# Substitutions in a nanobody against an Enterococcus MGA protein

The target was the M protein trans-acting positive regulator (MGA) HTH domain-containing protein from Enterococcus.

Target sequence: MKGGEKRFLLFKNLKKMTKEPSILEKSSERQIKLALILGMSDSDCDTLAQQLNITKKTLLSDVVFFNHTYSPIAINIDQYQITSLNIPSDQNLEDLIKQILNHSTNIQILKHIFIE

Starting nanobody, numbered sequentially along the chain: QVQLQESGGGLVQAGGSLRLSCAASGRTSSIFLTGWYRQAPGKEREFVATILIVGITYYADSVKGRFTISRDNAKNTVYLQMNSLKPEDTAVYYCAAARLRERLDPRRVSELDYWGQGTQVTVSS

Co-folded model of the target and the binder:
Amino acid sequence: MKGGEKRFLLFKNLKKMTKEPSILEKSSERQIKLALILGMSDSDCDTLAQQLNITKKTLLSDVVFFNHTYSPIAINIDQYQITSLNIPSDQNLEDLIKQILNHSTNIQILKHIFIE
Amino acid sequence: QVQLQESGGGLVQAGGSLRLSCAASGRTSSIFLTGWYRQAPGKEREFVATILIVGITYYADSVKGRFTISRDNAKNTVYLQMNSLKPEDTAVYYCAAARLRERLDPRRVSELDYWGQGTQVTVSS
């Protein structure tokens, strides 16, 4: 039951992100989208930039910030711009999403909604 | 315990348009993605399009530029706008959904958790 409530609250917050994107900082929203896309499958810089409606310059800046902030979780870009997400075996995608949400300034205001 | 109900199928002439709807009910809070899949007679079910709860979309190459998937969060409903329809688009169209998990590939039919009953789309020449 408690595990189910935490998972339900996580999904509820993700749904609010899609309904009210102004609740999150733009960089935090992109961080969540990056994590979800790459958690599903590897990608490439051109595809990611297009999906996120940003420049490749902005994407690379986001990756640098991501890797600094959530180490040892990291986004890797190889010489062919193939992009992947590496999560250490003691963590998972849900742990990463929680770290991103906890880092967001705007989400601190919504902590009581997250508990729902 | 998610139920998906498709609507909007029918008969249309080549070059025409249809909009399919997929209404979700039940434990919908766990749905991470919703997509459309189709099965022509004698063929395997194939991926058409998917949309994540965060709004990111994916399309099969055969429908890019002609089909648009969208979501109405307030109604728990996903739409497939199908334009420039061709006889090759004739199929039963299924709505399907999945919960979040690592390495979930919506292009793989076997990875979907919930399925609708299907709606027939027939495109005449």

Every structure and change in binding described here was predicted, not measured.

## 1. Glu102→Trp

With Glu102→Trp in CDR3, predicted binding was far stronger, and this design became the reference. The glutamate had rested against target Leu93 and hydrogen-bonded to its backbone. Tryptophan lay instead on target Gly39, Leu85 and Ile87, a nonpolar patch that probably suited a broad ring better than a charge. Binder Tyr58 also gained a hydrogen bond to target Gln51, and binder Arg103 a contact with target Ser41.

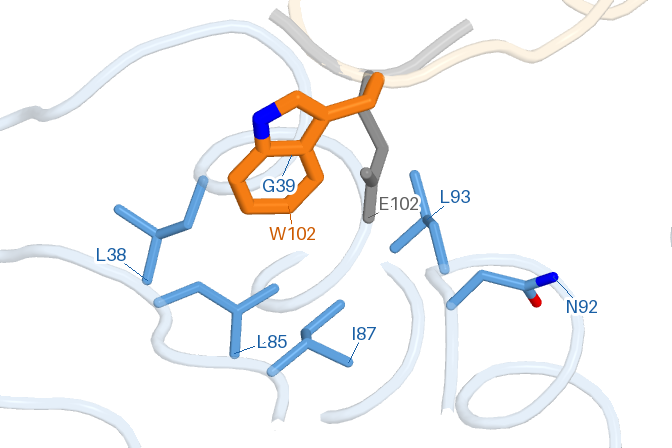
Glu102→Trp is shown with the old side chain gray, the new one orange, and target residues including Gly39, Leu85, Ile87 and Leu93 blue. Each close-up shows one of several predicted models, with close polar atoms joined by dashes; the description keeps to bonds found in a majority of the models.

## 2. Trp102→His

Trp102→His ranked worse than the reference and was dropped. Histidine still met target Gly39 and Ile87 but not Leu85, and neighbouring binder Arg103 lost its hydrogen bond to the backbone of target Leu38. The smaller, more polar ring apparently covered the patch less well.

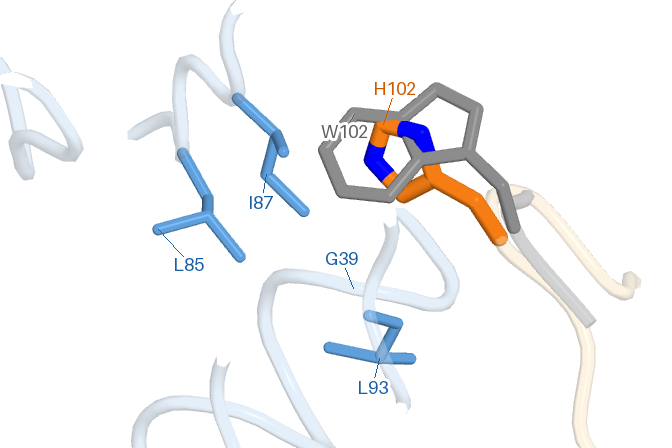
Trp102→His is superimposed beside target Gly39, Leu85, Ile87 and Leu93.

## 3. Trp102→Phe and Val109→Pro

Computed binding went down with Trp102→Phe and Val109→Pro, so neither was kept. Like histidine, phenylalanine touched target Gly39 and Ile87 but missed Leu85, suggesting that a nonpolar ring also needed sufficient reach. Binder position 109 made no lasting contact before or after, although this step alone could not separate the two effects.

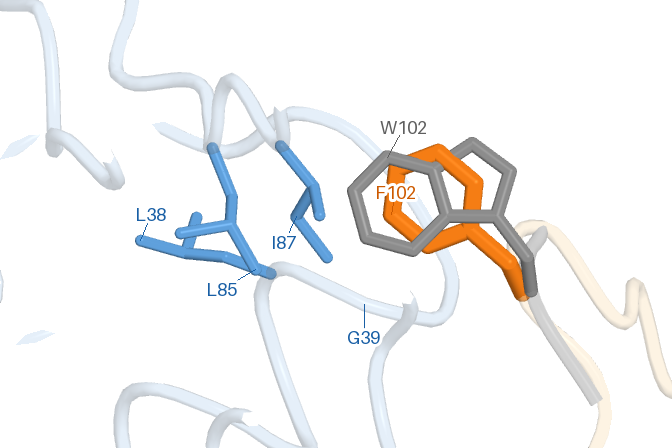
Trp102→Phe is superimposed beside target Leu38, Gly39, Leu85 and Ile87.

## 4. Pro106→Tyr

Pro106→Tyr in CDR3 made the nanobody more likely to bind, by the model, and entered the reference. Proline had sat against target Met40, whereas tyrosine only grazed it. The contacts did not explain the gain.

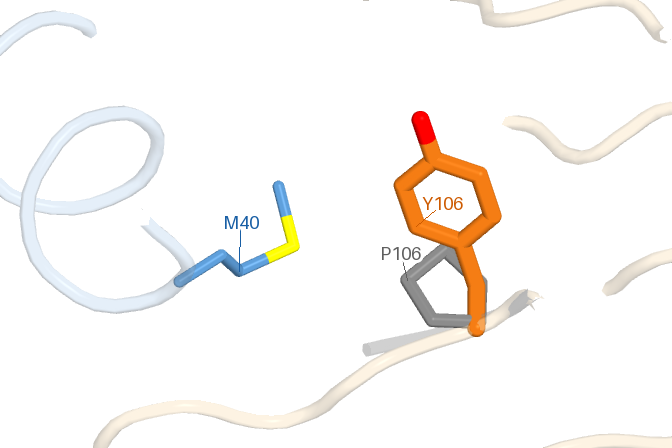
Pro106→Tyr is superimposed next to target Met40.

## 5. Val109→Pro

On its own, Val109→Pro left the ranking about the same and was not adopted. Neither residue at this CDR3 position held a steady contact, though binder Val54 picked up one with target Met17. This tolerance pointed to Trp102→Phe as the likelier cause of the loss in step 3.

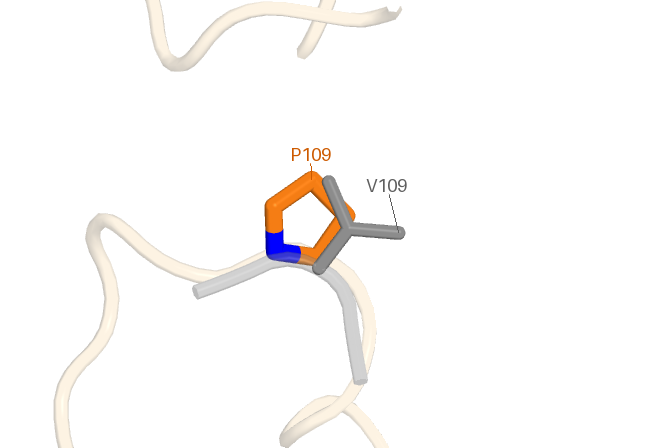
Val109→Pro is shown with no target residue near enough to draw.

## 6. Leu104→Val

Predicted binding was essentially unchanged by Leu104→Val, and the reference stood. The CDR3 leucine had only brushed target Met40, while valine settled against it, as did binder Tyr106. Extra contact with that methionine brought no evident benefit.

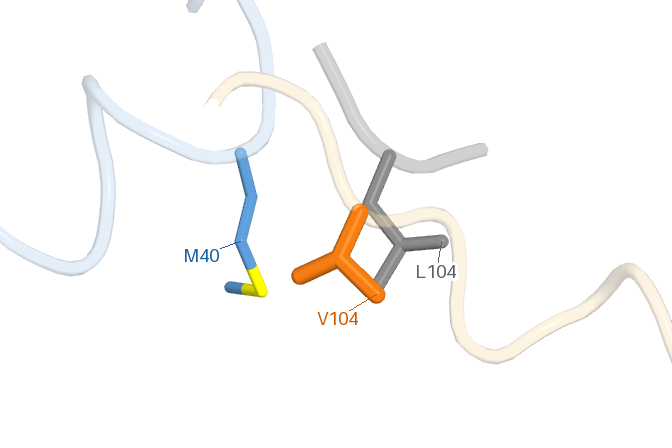
Leu104→Val appears beside target Met40.

## 7. Ile56→Glu

Ile56→Glu in CDR2 ranked far lower and was discarded. Isoleucine had lain against Lys33 and Ile37 on a target helix. Glutamate formed a salt bridge with that lysine and a hydrogen bond to target Gln51 but gave up Ile37, and binder Phe32 lost touch with target Met40. The new polar bonds probably could not repay the lost nonpolar packing and the cost of stripping water from a charge.

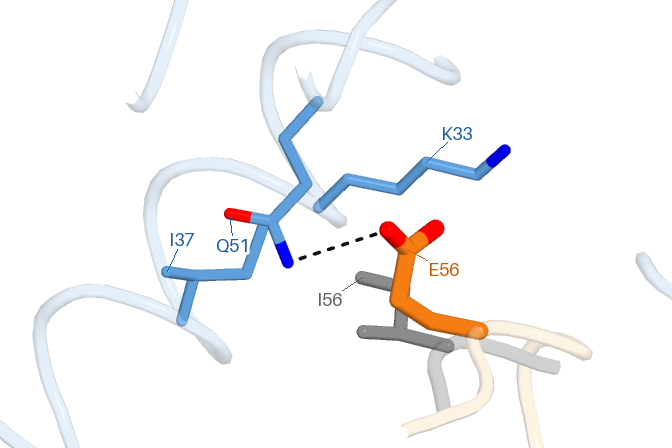
Ile56→Glu is drawn with target Lys33, Ile37 and Gln51.

## 8. Trp102→Pro and Val109→Pro

Together, Trp102→Pro and Val109→Pro made predicted binding far weaker, and the reference was retained. The model could not place this variant reliably, so its contacts were unknown. Since Val109→Pro alone had been neutral, the likely cause was Trp102→Pro, which removed the ring covering target Gly39, Leu85 and Ile87 and would also constrain the loop backbone.

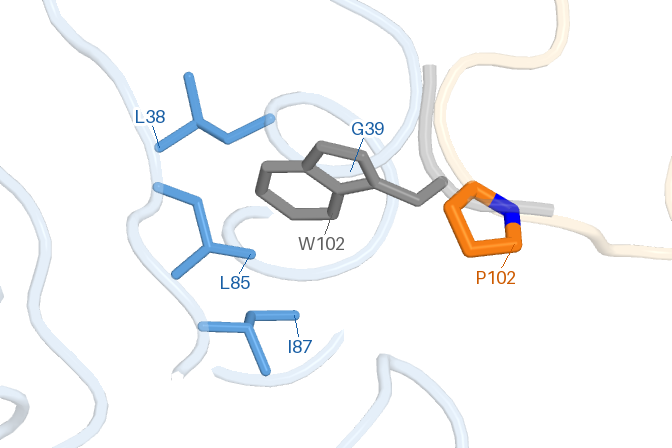
Trp102→Pro is shown with target Leu38, Gly39, Leu85 and Ile87.

## 9. Phe32→Tyr and Arg103→Met

Computed binding went down sharply with Phe32→Tyr and Arg103→Met, and both were set aside. No dependable structure of the complex emerged. In the reference, binder Arg103 had hydrogen-bonded to the backbone of target Leu38 and Gly39, touched Ser41 and formed a salt bridge with Asp42. Methionine could not supply that charge, while tyrosine added a hydroxyl where CDR1 had met nonpolar target Leu36 and Met40. Either substitution, or both, could have been responsible.

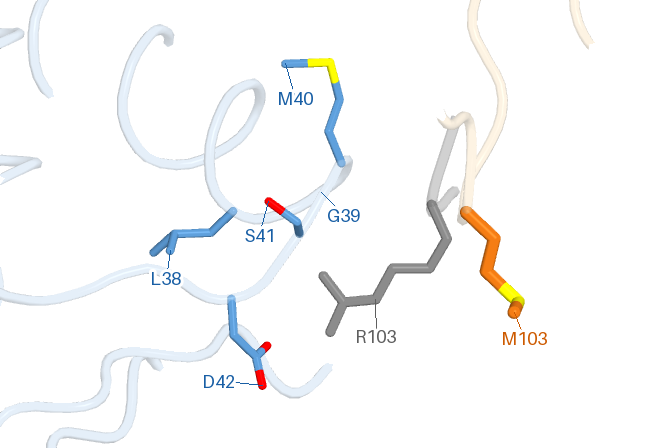
Arg103→Met is overlaid on the earlier pose beside target Leu38, Gly39, Met40, Ser41 and Asp42.

## 10. Ile56→Gln and Tyr58→Phe

The CDR2 pair Ile56→Gln and Tyr58→Phe ranked far worse and was not kept. Glutamine stayed on target Ile37 and hydrogen-bonded to the backbone of target Gln51, but left Lys33. Phenylalanine preserved the packing on target Met40 and Gln51 without tyrosine's hydrogen bond to the latter. The result fitted a preference for a nonpolar residue at position 56, though the two effects were confounded.

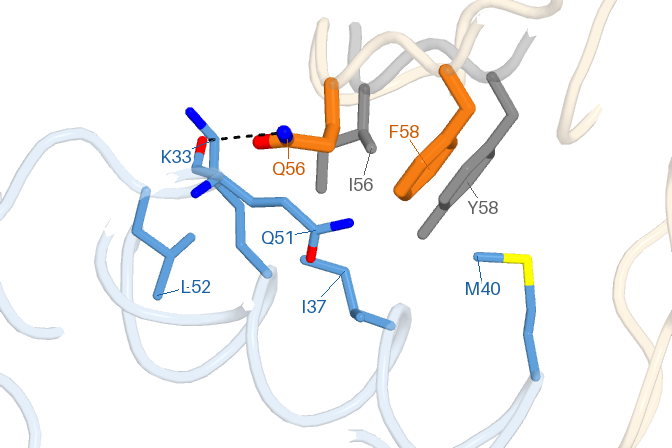
Ile56→Gln and Tyr58→Phe appear with target Lys33, Ile37, Met40 and Gln51.

## 11. Tyr106→Pro and Arg107→Asn

With Tyr106→Pro and Arg107→Asn, the nanobody was less likely to bind, by the model, so the reference stayed. The restored proline again leaned on target Met40, and binder position 107 had no stable contact in either form. The loss agreed with the preference for tyrosine in step 4, but the contacts offered no reason, and Arg107→Asn may have contributed.

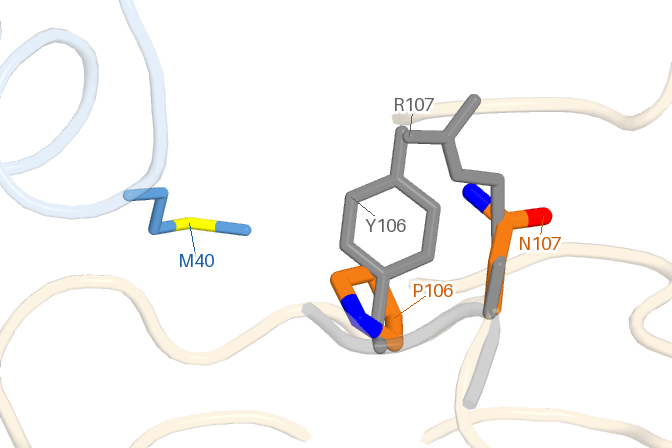
Tyr106→Pro and Arg107→Asn are drawn with target Met40.

## 12. Tyr58→Phe

Tyr58→Phe alone gave weaker predicted binding, and tyrosine was retained. The ring still lay on target Met40 and Gln51, but the hydrogen bond to Gln51 vanished with the hydroxyl, suggesting that this bond was useful. The loss was smaller than in step 10, implying that Ile56→Gln had carried a cost of its own.

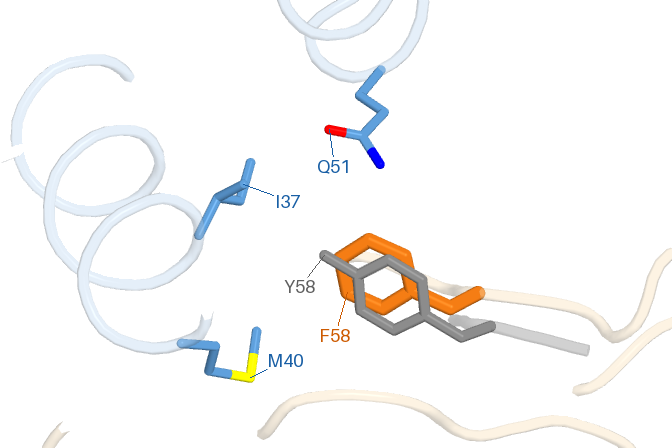
Tyr58→Phe is shown beside target Ile37, Met40 and Gln51.

## 13. Phe32→Leu and Ile53→Phe

The design carrying Phe32→Leu and Ile53→Phe ranked higher and became the reference. In CDR1, leucine maintained the contacts with target Leu36 and Met40. In CDR2, position 53 switched from target Lys15 to Leu36, which binder Leu100 no longer touched. The smaller residue at 32 may have made room for the ring at 53, but neither substitution was tested alone.

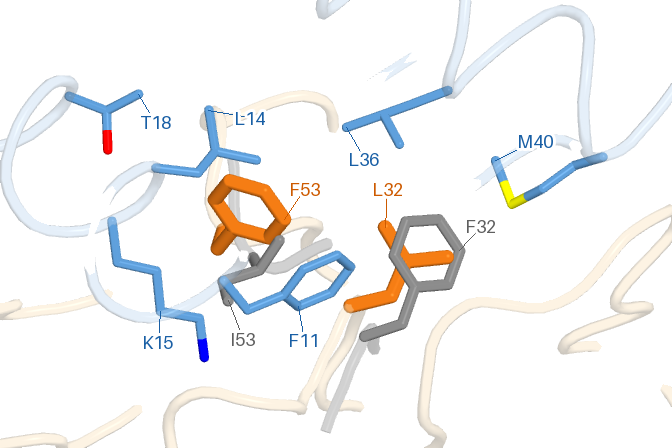
Phe32→Leu and Ile53→Phe appear among target residues including Phe11, Lys15, Leu36 and Met40.

## 14. Ile31→Asp and Leu100→Gln

Predicted binding was far weaker after Ile31→Asp and Leu100→Gln, and neither was carried forward. Where the CDR1 isoleucine had made no persistent contact, aspartate formed a salt bridge with target Arg7 and touched target Phe11. In CDR3, position 100 traded packing on target Leu93 for a hydrogen bond from its own backbone to Arg7, and binder Leu32 lost target Leu36. As in step 7, new polar bonds seemed a poor exchange for nonpolar packing, although the loss could not be assigned to either substitution.

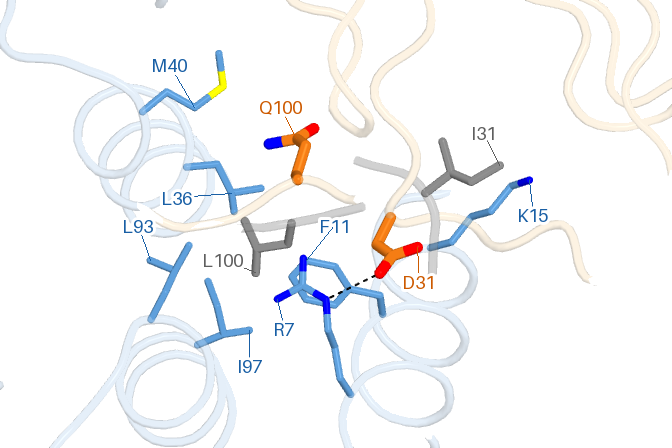
Ile31→Asp and Leu100→Gln are drawn among target residues including Arg7, Phe11, Leu36 and Leu93.

## 15. Phe53→Ile and Trp102→Phe

Combining Phe53→Ile with Trp102→Phe ranked lower, leaving the reference unchanged. Isoleucine gave up target Leu36 and only skimmed target Phe11, Lys15 and Thr18, while phenylalanine again fell short of target Leu85. Both losses of packing plausibly mattered, in unknown proportions.

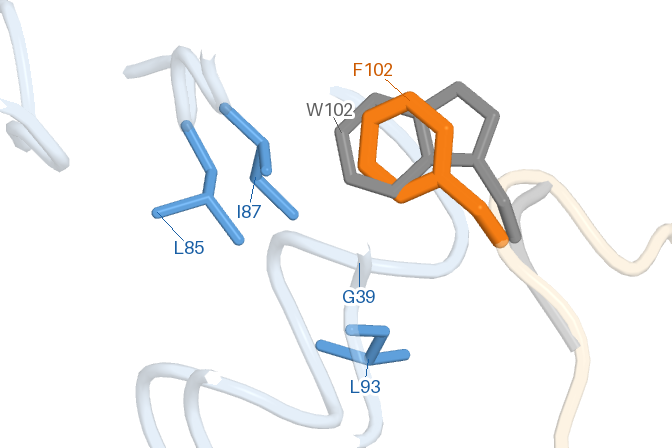
Trp102→Phe is shown with target Gly39, Leu85, Ile87 and Leu93.

## What the target favored

The best design came from step 13 and ranked far better than the start. It carried Phe32→Leu, Ile53→Phe, Glu102→Trp and Pro106→Tyr, and its interface was predicted with confidence.

Final sequence: QVQLQESGGGLVQAGGSLRLSCAASGRTSSILLTGWYRQAPGKEREFVATILFVGITYYADSVKGRFTISRDNAKNTVYLQMNSLKPEDTAVYYCAAARLRWRLDYRRVSELDYWGQGTQVTVSS

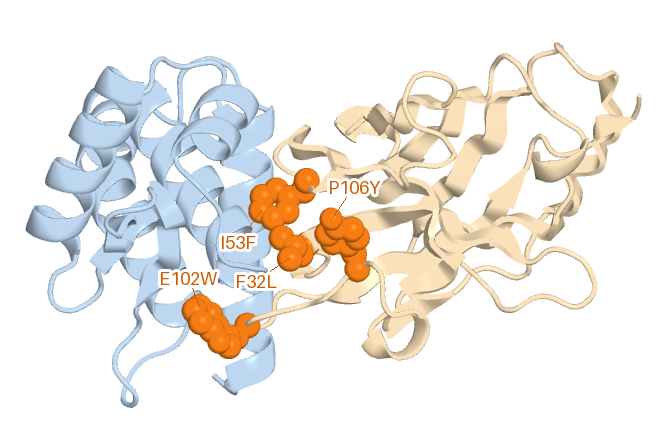
The whole final complex is shown with the target pale blue, the binder pale orange and the side chains that differ from the start as orange spheres.

The predictions favored nonpolar cover for the target's helical stretch bearing Lys33, Leu36, Ile37 and Met40, supplied by binder Leu32, Leu52, Phe53, Val54 and Ile56. In CDR3, binder Leu100 lay on target Leu93, and position 102 did best with a large aromatic ring: of the residues tried, only tryptophan spanned target Gly39, Leu85 and Ile87. Tyrosine was preferred to proline at binder position 106, for no evident reason.

The favored designs also kept two polar anchors: the hydroxyl of binder Tyr58 on target Gln51, and the positively charged binder Arg103 on target Asp42 and the nearby backbone, although the arginine was never changed alone. The predictions argued against shrinking the ring at 102, removing the hydroxyl at 58, or trading nonpolar packing for new polar bonds at 56 and, less certainly, at 100.